Nanobody variants against a bacterial putative nucleotidyltransferase

The target was a bacterial putative nucleotidyltransferase: MQLTREQVLAKLSEERDNIRRFGVRSLGLFGSVARGENSSASDLDFLVEFDRKSFDAYMDLKEYLEDLFGGPVDLVLADALKPRLREPILNEIIHAPGL

The starting nanobody, numbered sequentially along its chain, was: QVQLVESGGGLVQAGGSLRLSCAASGRGFISNYMGWYRQAPGKQRELVAAIFLSYITIYGDFVKGRFTISRGNAKNTVYLQMNSLSVEDTAVYYCAADNQFISNSDDDDLDGYDYWGQGTQVTVSS

Co-folded model of the target and the binder:
Amino acid sequence: MQLTREQVLAKLSEERDNIRRFGVRSLGLFGSVARGENSSASDLDFLVEFDRKSFDAYMDLKEYLEDLFGGPVDLVLADALKPRLREPILNEIIHAPGL
Amino acid sequence: QVQLVESGGGLVQAGGSLRLSCAASGRGFISNYMGWYRQAPGKQRELVAAIFLSYITIYGDFVKGRFTISRGNAKNTVYLQMNSLSVEDTAVYYCAADNQFISNSDDDDLDGYDYWGQGTQVTVSS
């Protein structure tokens, strides 16, 4: 199933409270889906900030999002993003309301 | 814990091609940044190619369009397609991957990878 940017953002908005329970400060969509260039094979790419970073919170959120969207999810920690990747990703990132 | 295992090395004639593979295994593997490095005898280890997620790629200057890095659908495998090989490409090729939970995001140095494979030998004969 191919998910559009709008479908992904709507789903994130529906699940906002659940997502925040993992300690998420912000969650943004980037990559081909955010650019509207996706296909049925496109991955969902998310950039996340946590109030307090932990391996367990990261893995639990990743699994939650994969279950939510029915497929593999790339979950990137914002503070692990290398400098030469920051501007391209931040220029295309899109956040759901409240995330 | 995390292990990286390279394969696909070997002996090839100049002008030939090889495809290297690297498989990551182990509990809790979470890497968004994988790459290939090489080291010839008496030389420093040097970047061949790196890939972020499945699509943002960086290549060493010596590659000159001859090699292509790609990543498998499961994201725990990375490949290096090596075309137009020459004797100067003879080296041990290492797979590397980062750990997102290292707190230093100011590090542009790709040599800062946390996991390394044992290496696979590529030998190019004239």

All structures and binding outcomes here are computational estimates, not measurements.

The first mutant changed glutamine 100 to leucine and phenylalanine 101 to methionine in the binder's CDR3. Predicted affinity fell, and the starting design remained the incumbent. Gln100 had hydrogen-bonded to target Tyr58 and the backbone of Leu75 and Leu77, while Phe101 lay against target Lys53, Ser54, Phe55, Tyr58 and Leu77. The mutant could not be placed reliably on the target, and neither change could be blamed alone.

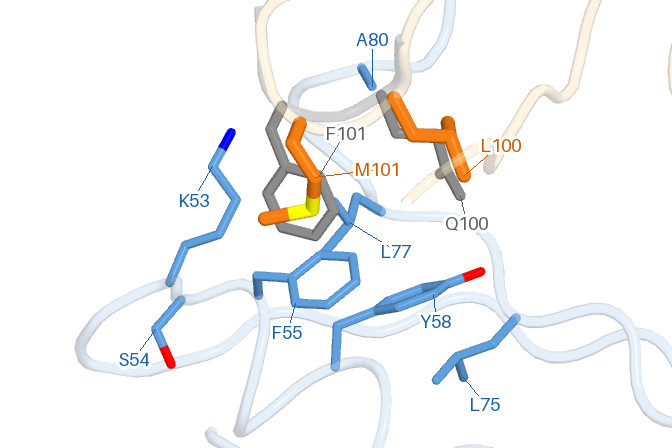
Glutamine 100 to leucine and phenylalanine 101 to methionine, with old side chains gray, new ones orange, and target residues including Phe55, Tyr58 and Leu77 blue. In every panel, a dashed line is a polar contact in that particular model; some don't hold up in repeat predictions, and the text doesn't count them.

Tyrosine 33 to leucine in CDR1 was paired with serine 105 to glycine in CDR3. The modelled interface improved, making this the incumbent. Leu33 kept the tyrosine's contact with target Lys82. Where serine had only grazed the surface, the Gly105 backbone hydrogen-bonded to target Arg86 and the backbone of Asp79, although binder Tyr55 lost its bond to target Asp45. Glycine's flexibility may have let the loop settle closer, but its effect was not isolated.

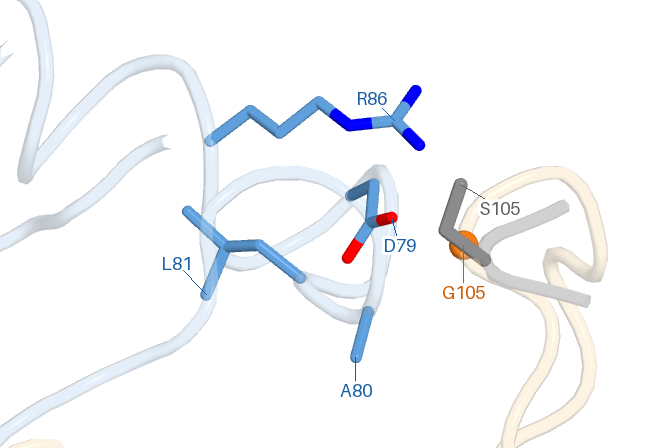
Serine 105 to glycine, beside target Asp79 and Arg86.

Changing aspartate 109 to serine in CDR3 left predicted affinity about level, and the incumbent stayed. The aspartate had brushed target Lys82 and the serine brushed Arg84, suggesting a peripheral position.

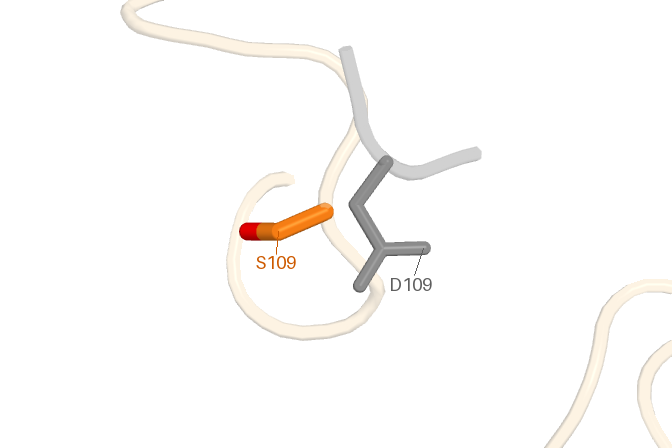
Aspartate 109 to serine, with no target residue near enough to draw.

The next mutant combined glycine 105 to glutamine with aspartate 108 to tryptophan in CDR3. The modelled interface was no better or worse, and neither change was kept. Position 105 lost its backbone hydrogen bonds, while position 108 moved from target Pro83 to Arg84 and Leu85, and binder Asp107 gained a salt bridge to Arg84. Gains and losses may have cancelled.

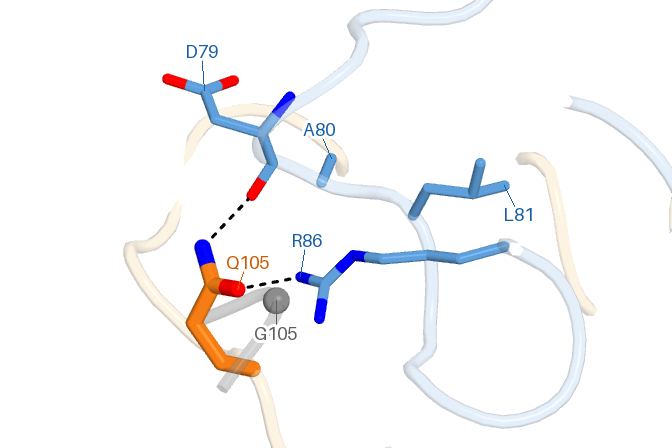
Glycine 105 to glutamine, beside target Asp79 and Arg86.

With leucine 53 changed to tryptophan in CDR2, predicted affinity fell. Leucine had rested against target Phe30, Asp74 and Val76, and tryptophan retained only Asp74 and Val76. New polar contacts elsewhere did not compensate, so the large ring probably fitted poorly against this strand of the target.

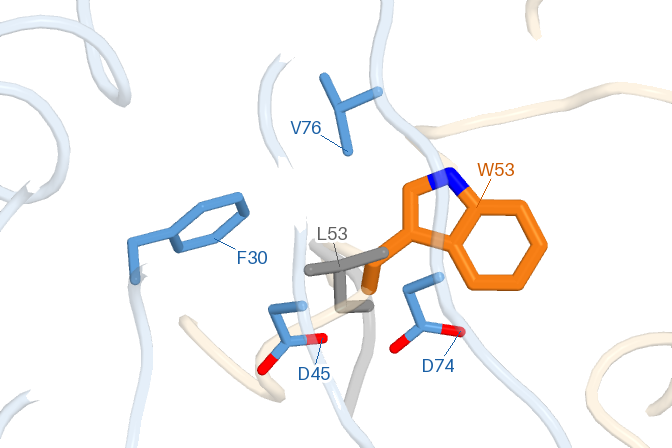
Leucine 53 to tryptophan, among target Phe30, Asp45, Asp74 and Val76.

Phenylalanine 101 to tryptophan came next, and the modelled interface deteriorated. The new ring kept target Lys53, Phe55, Tyr58 and Leu77 and added Ser54, while binder Ile58 lost its packing against target Arg84. These contacts did not clearly explain the decline.

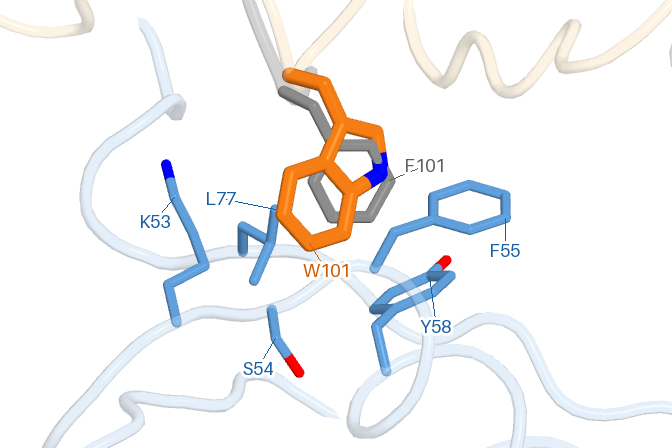
Phenylalanine 101 to tryptophan, beside target Phe55, Tyr58 and Leu77.

Changing leucine 53 to valine made little difference to predicted affinity, so leucine stayed. The shorter side chain kept only target Asp74, but binder Asn32 and Tyr55 took up target Val76 and Phe30, respectively. Neighbours apparently could cover for a small aliphatic residue here.

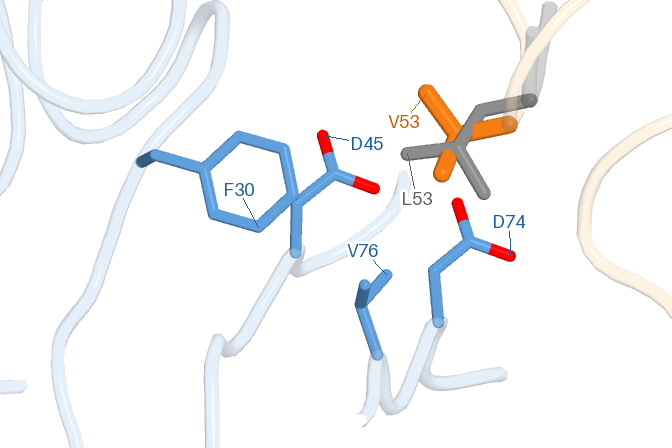
Leucine 53 to valine, among target Phe30, Asp74 and Val76.

When leucine 53 was changed to tyrosine, predicted affinity fell. Like tryptophan, tyrosine held target Asp74 and Val76 but lost Phe30. Valine had given up that contact without penalty, which made aromatic bulk the likelier problem.

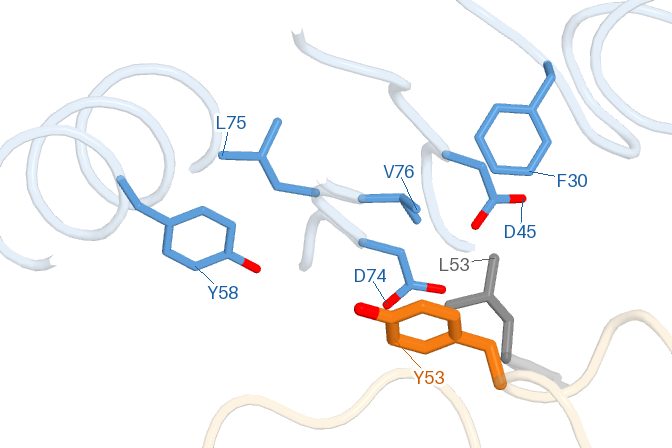
Leucine 53 to tyrosine, among target Phe30, Tyr58, Asp74 and Val76.

Tyrosine 55 to aspartate, also in CDR2, left the modelled interface about as good as the incumbent's and was not adopted. Tyrosine had only skimmed target Phe30, Gly31, Arg35, Asp45 and Glu92, so there was probably little to lose. Aspartate lay near Arg35 without forming a salt bridge.

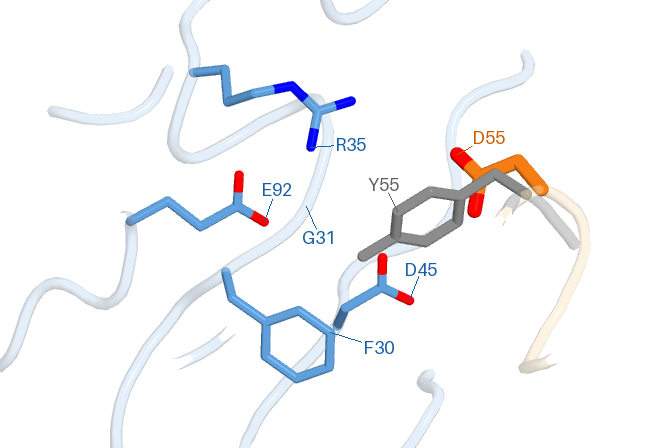
Tyrosine 55 to aspartate, near target Phe30, Arg35 and Asp45.

Aspartate 107 was then changed to leucine in CDR3. Predicted affinity rose, and the mutant became the incumbent. Aspartate had made only glancing contact with target Lys82 and Pro83, whereas leucine lay against Arg84 and Leu85, whose aliphatic carbons plausibly suited a hydrophobic partner. Binder Gly105 lost its hydrogen bonds, but the adjacent Asp106 now met target Pro83 and bonded to the backbone of Arg84.

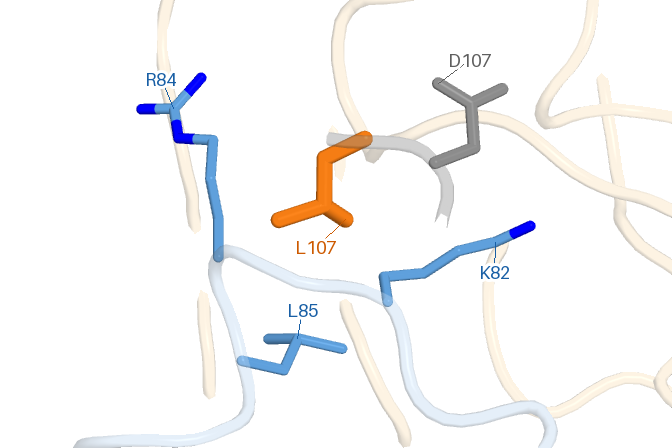
Aspartate 107 to leucine, with the old binder laid onto the new pose, beside target Lys82, Arg84 and Leu85.

Another mutant carried asparagine 32 to arginine in CDR1 and serine 103 to glycine in CDR3. The modelled interface deteriorated. Arg32 gained a hydrogen bond to target Tyr58, where asparagine had scarcely engaged the surface, but Gly103 lost the serine's bond to target Lys82. Either that loss or the difficulty of accommodating a long, charged arginine could have been responsible.

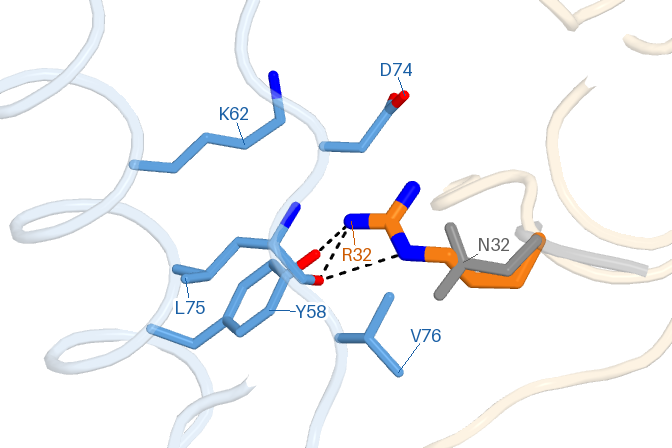
Asparagine 32 to arginine, near target Tyr58, Leu75 and Val76.

Leucine 53 to tyrosine was repeated on the incumbent carrying Leu107, and predicted affinity fell. Tyrosine hydrogen-bonded to target Tyr58 and the backbone of Leu75, but gave up Phe30 and Asp45. Its neighbour, binder Phe52, also lost target Leu81 and Ile89. The new bonds seemingly did not repay the packing disturbed by the ring.

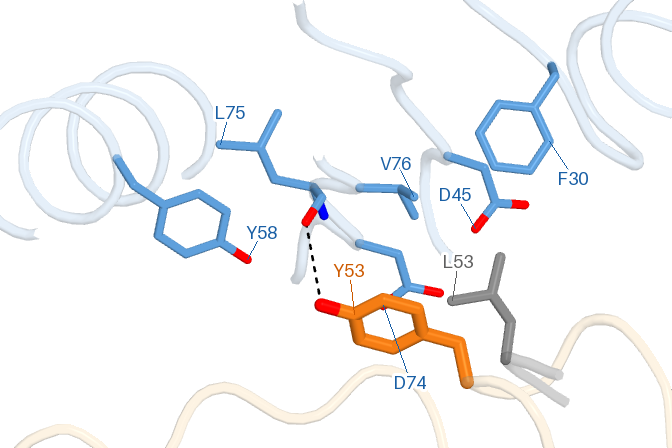
Leucine 53 to tyrosine, beside target Phe30, Asp45, Tyr58 and Leu75.

Aspartate 106 to serine and leucine 107 to tyrosine were made together, and the modelled interface deteriorated. Ser106 lost the bond to the backbone of target Arg84 and hardly reached Pro83, while Tyr107 met target Lys82 instead of Arg84 and Leu85. This stretch of CDR3 appeared to have loosened its hold, though the two effects could not be separated.

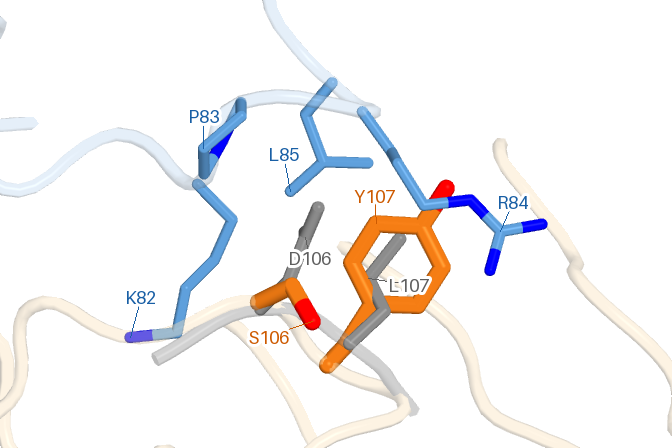
Aspartate 106 to serine and leucine 107 to tyrosine, along target Lys82, Pro83, Arg84 and Leu85.

On changing phenylalanine 52 to histidine in CDR2, predicted affinity fell sharply. Phenylalanine had occupied a hydrophobic patch formed by target Val76, Leu81, Leu85 and Ile89. Histidine touched only Phe30 and Leu85, and binder Leu53 lost target Phe30 and Asp45. A smaller, more polar ring was probably a poor match for this nonpolar surface.

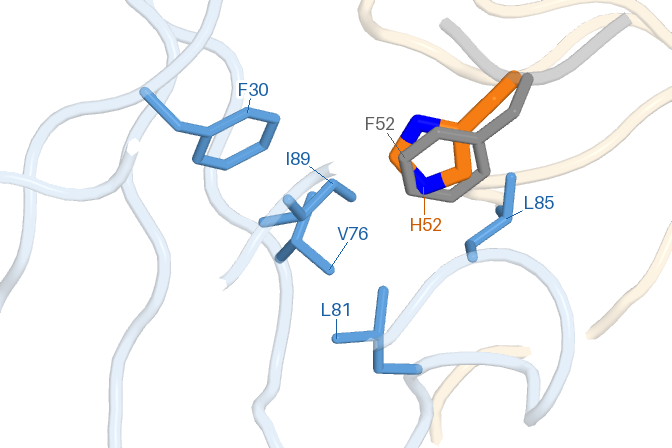
Phenylalanine 52 to histidine, among target Val76, Leu81, Leu85 and Ile89.

Phenylalanine 101 to leucine was combined with glycine 112 to glutamine in CDR3. The modelled interface deteriorated. Position 112 hydrogen-bonded to target Lys82 before and after, whereas Leu101 lost target Lys53 and Tyr58. Removal of the ring was a plausible cause, although it was not tested alone.

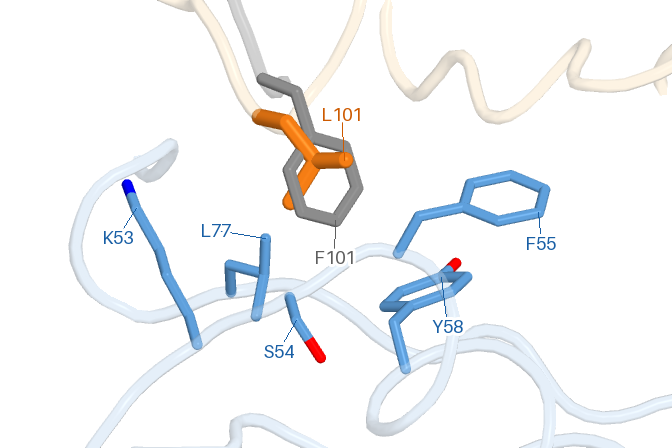
Phenylalanine 101 to leucine, beside target Lys53, Phe55, Tyr58 and Leu77.

With the single change of phenylalanine 101 to tyrosine, predicted affinity fell. The ring kept target Lys53, Ser54, Phe55 and Leu77 but lost Tyr58. Taken with the tryptophan result, this suggested a site matched to phenylalanine's size and lack of polarity, where even an added hydroxyl was costly.

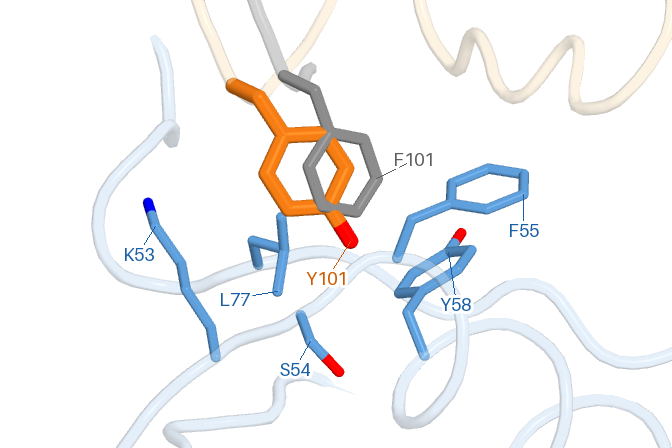
Phenylalanine 101 to tyrosine, beside target Phe55, Tyr58 and Leu77.

Isoleucine 58 to aspartate in CDR2 was paired with glutamine 100 to proline in CDR3. Predicted affinity rose, and both changes entered the incumbent. Isoleucine had only grazed target Arg84, whereas Asp58 lay against it and formed a salt bridge. Pro100 gave up the glutamine's hydrogen bonds to target Tyr58, Leu75 and Leu77. Elsewhere, binder Asp98 paired with target Lys82 and binder Tyr55 bonded to target Asp45, while binder Phe52 exchanged target Leu81 and Ile89 for Lys82. Charge pairing may have outweighed the lost bonds, or proline may have usefully stiffened the loop, but neither change was isolated.

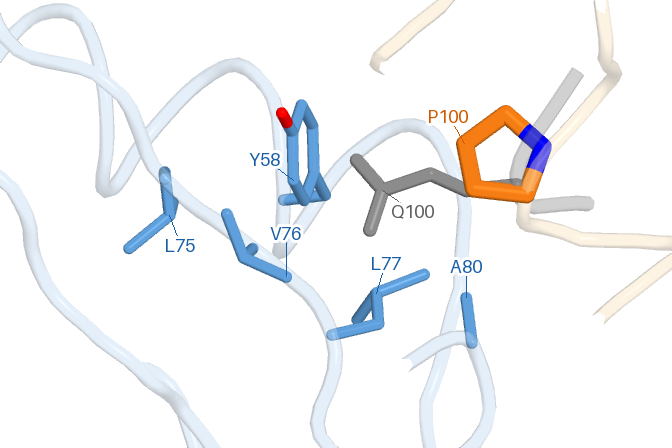
Glutamine 100 to proline, near target Tyr58, Leu75, Leu77 and Ala80.

This mutant was the best overall, with predicted affinity far above that of the start. It carried Leu33, Asp58, Pro100, Gly105 and Leu107: QVQLVESGGGLVQAGGSLRLSCAASGRGFISNLMGWYRQAPGKQRELVAAIFLSYITDYGDFVKGRFTISRGNAKNTVYLQMNSLSVEDTAVYYCAADNPFISNGDLDDLDGYDYWGQGTQVTVSS

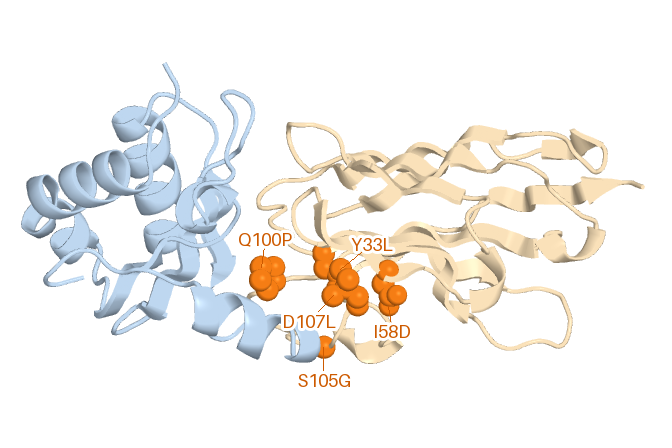
The whole final complex, with the target pale blue, the binder pale orange and side chains that differ from the start as orange spheres.

Against this target, the predictions favored hydrophobic side chains of closely matched size: phenylalanine at binder position 52 against target Val76 and Leu85, a compact aliphatic residue at 53 beside target Asp74, and phenylalanine at 101 against target Phe55, Tyr58 and Leu77. Around the target's basic Lys82 and Arg84, they favored leucine at binder position 107 amid acidic partners, with binder Asp58, Asp98, Asp106 and Asp108 all forming salt bridges in the best model. Binder Ile30 against the target's Phe55 helix and binder Lys75 paired with target Asp43 and Asp74 also contributed contacts, but were never varied. Binder positions 55 and 109 tolerated the changes tried, and the hydrogen bonds of Gln100 were dispensable in the best design. The predictions disfavored histidine at 52, large aromatics at 53 and every mutant that replaced Phe101, even when the new side chain added contacts.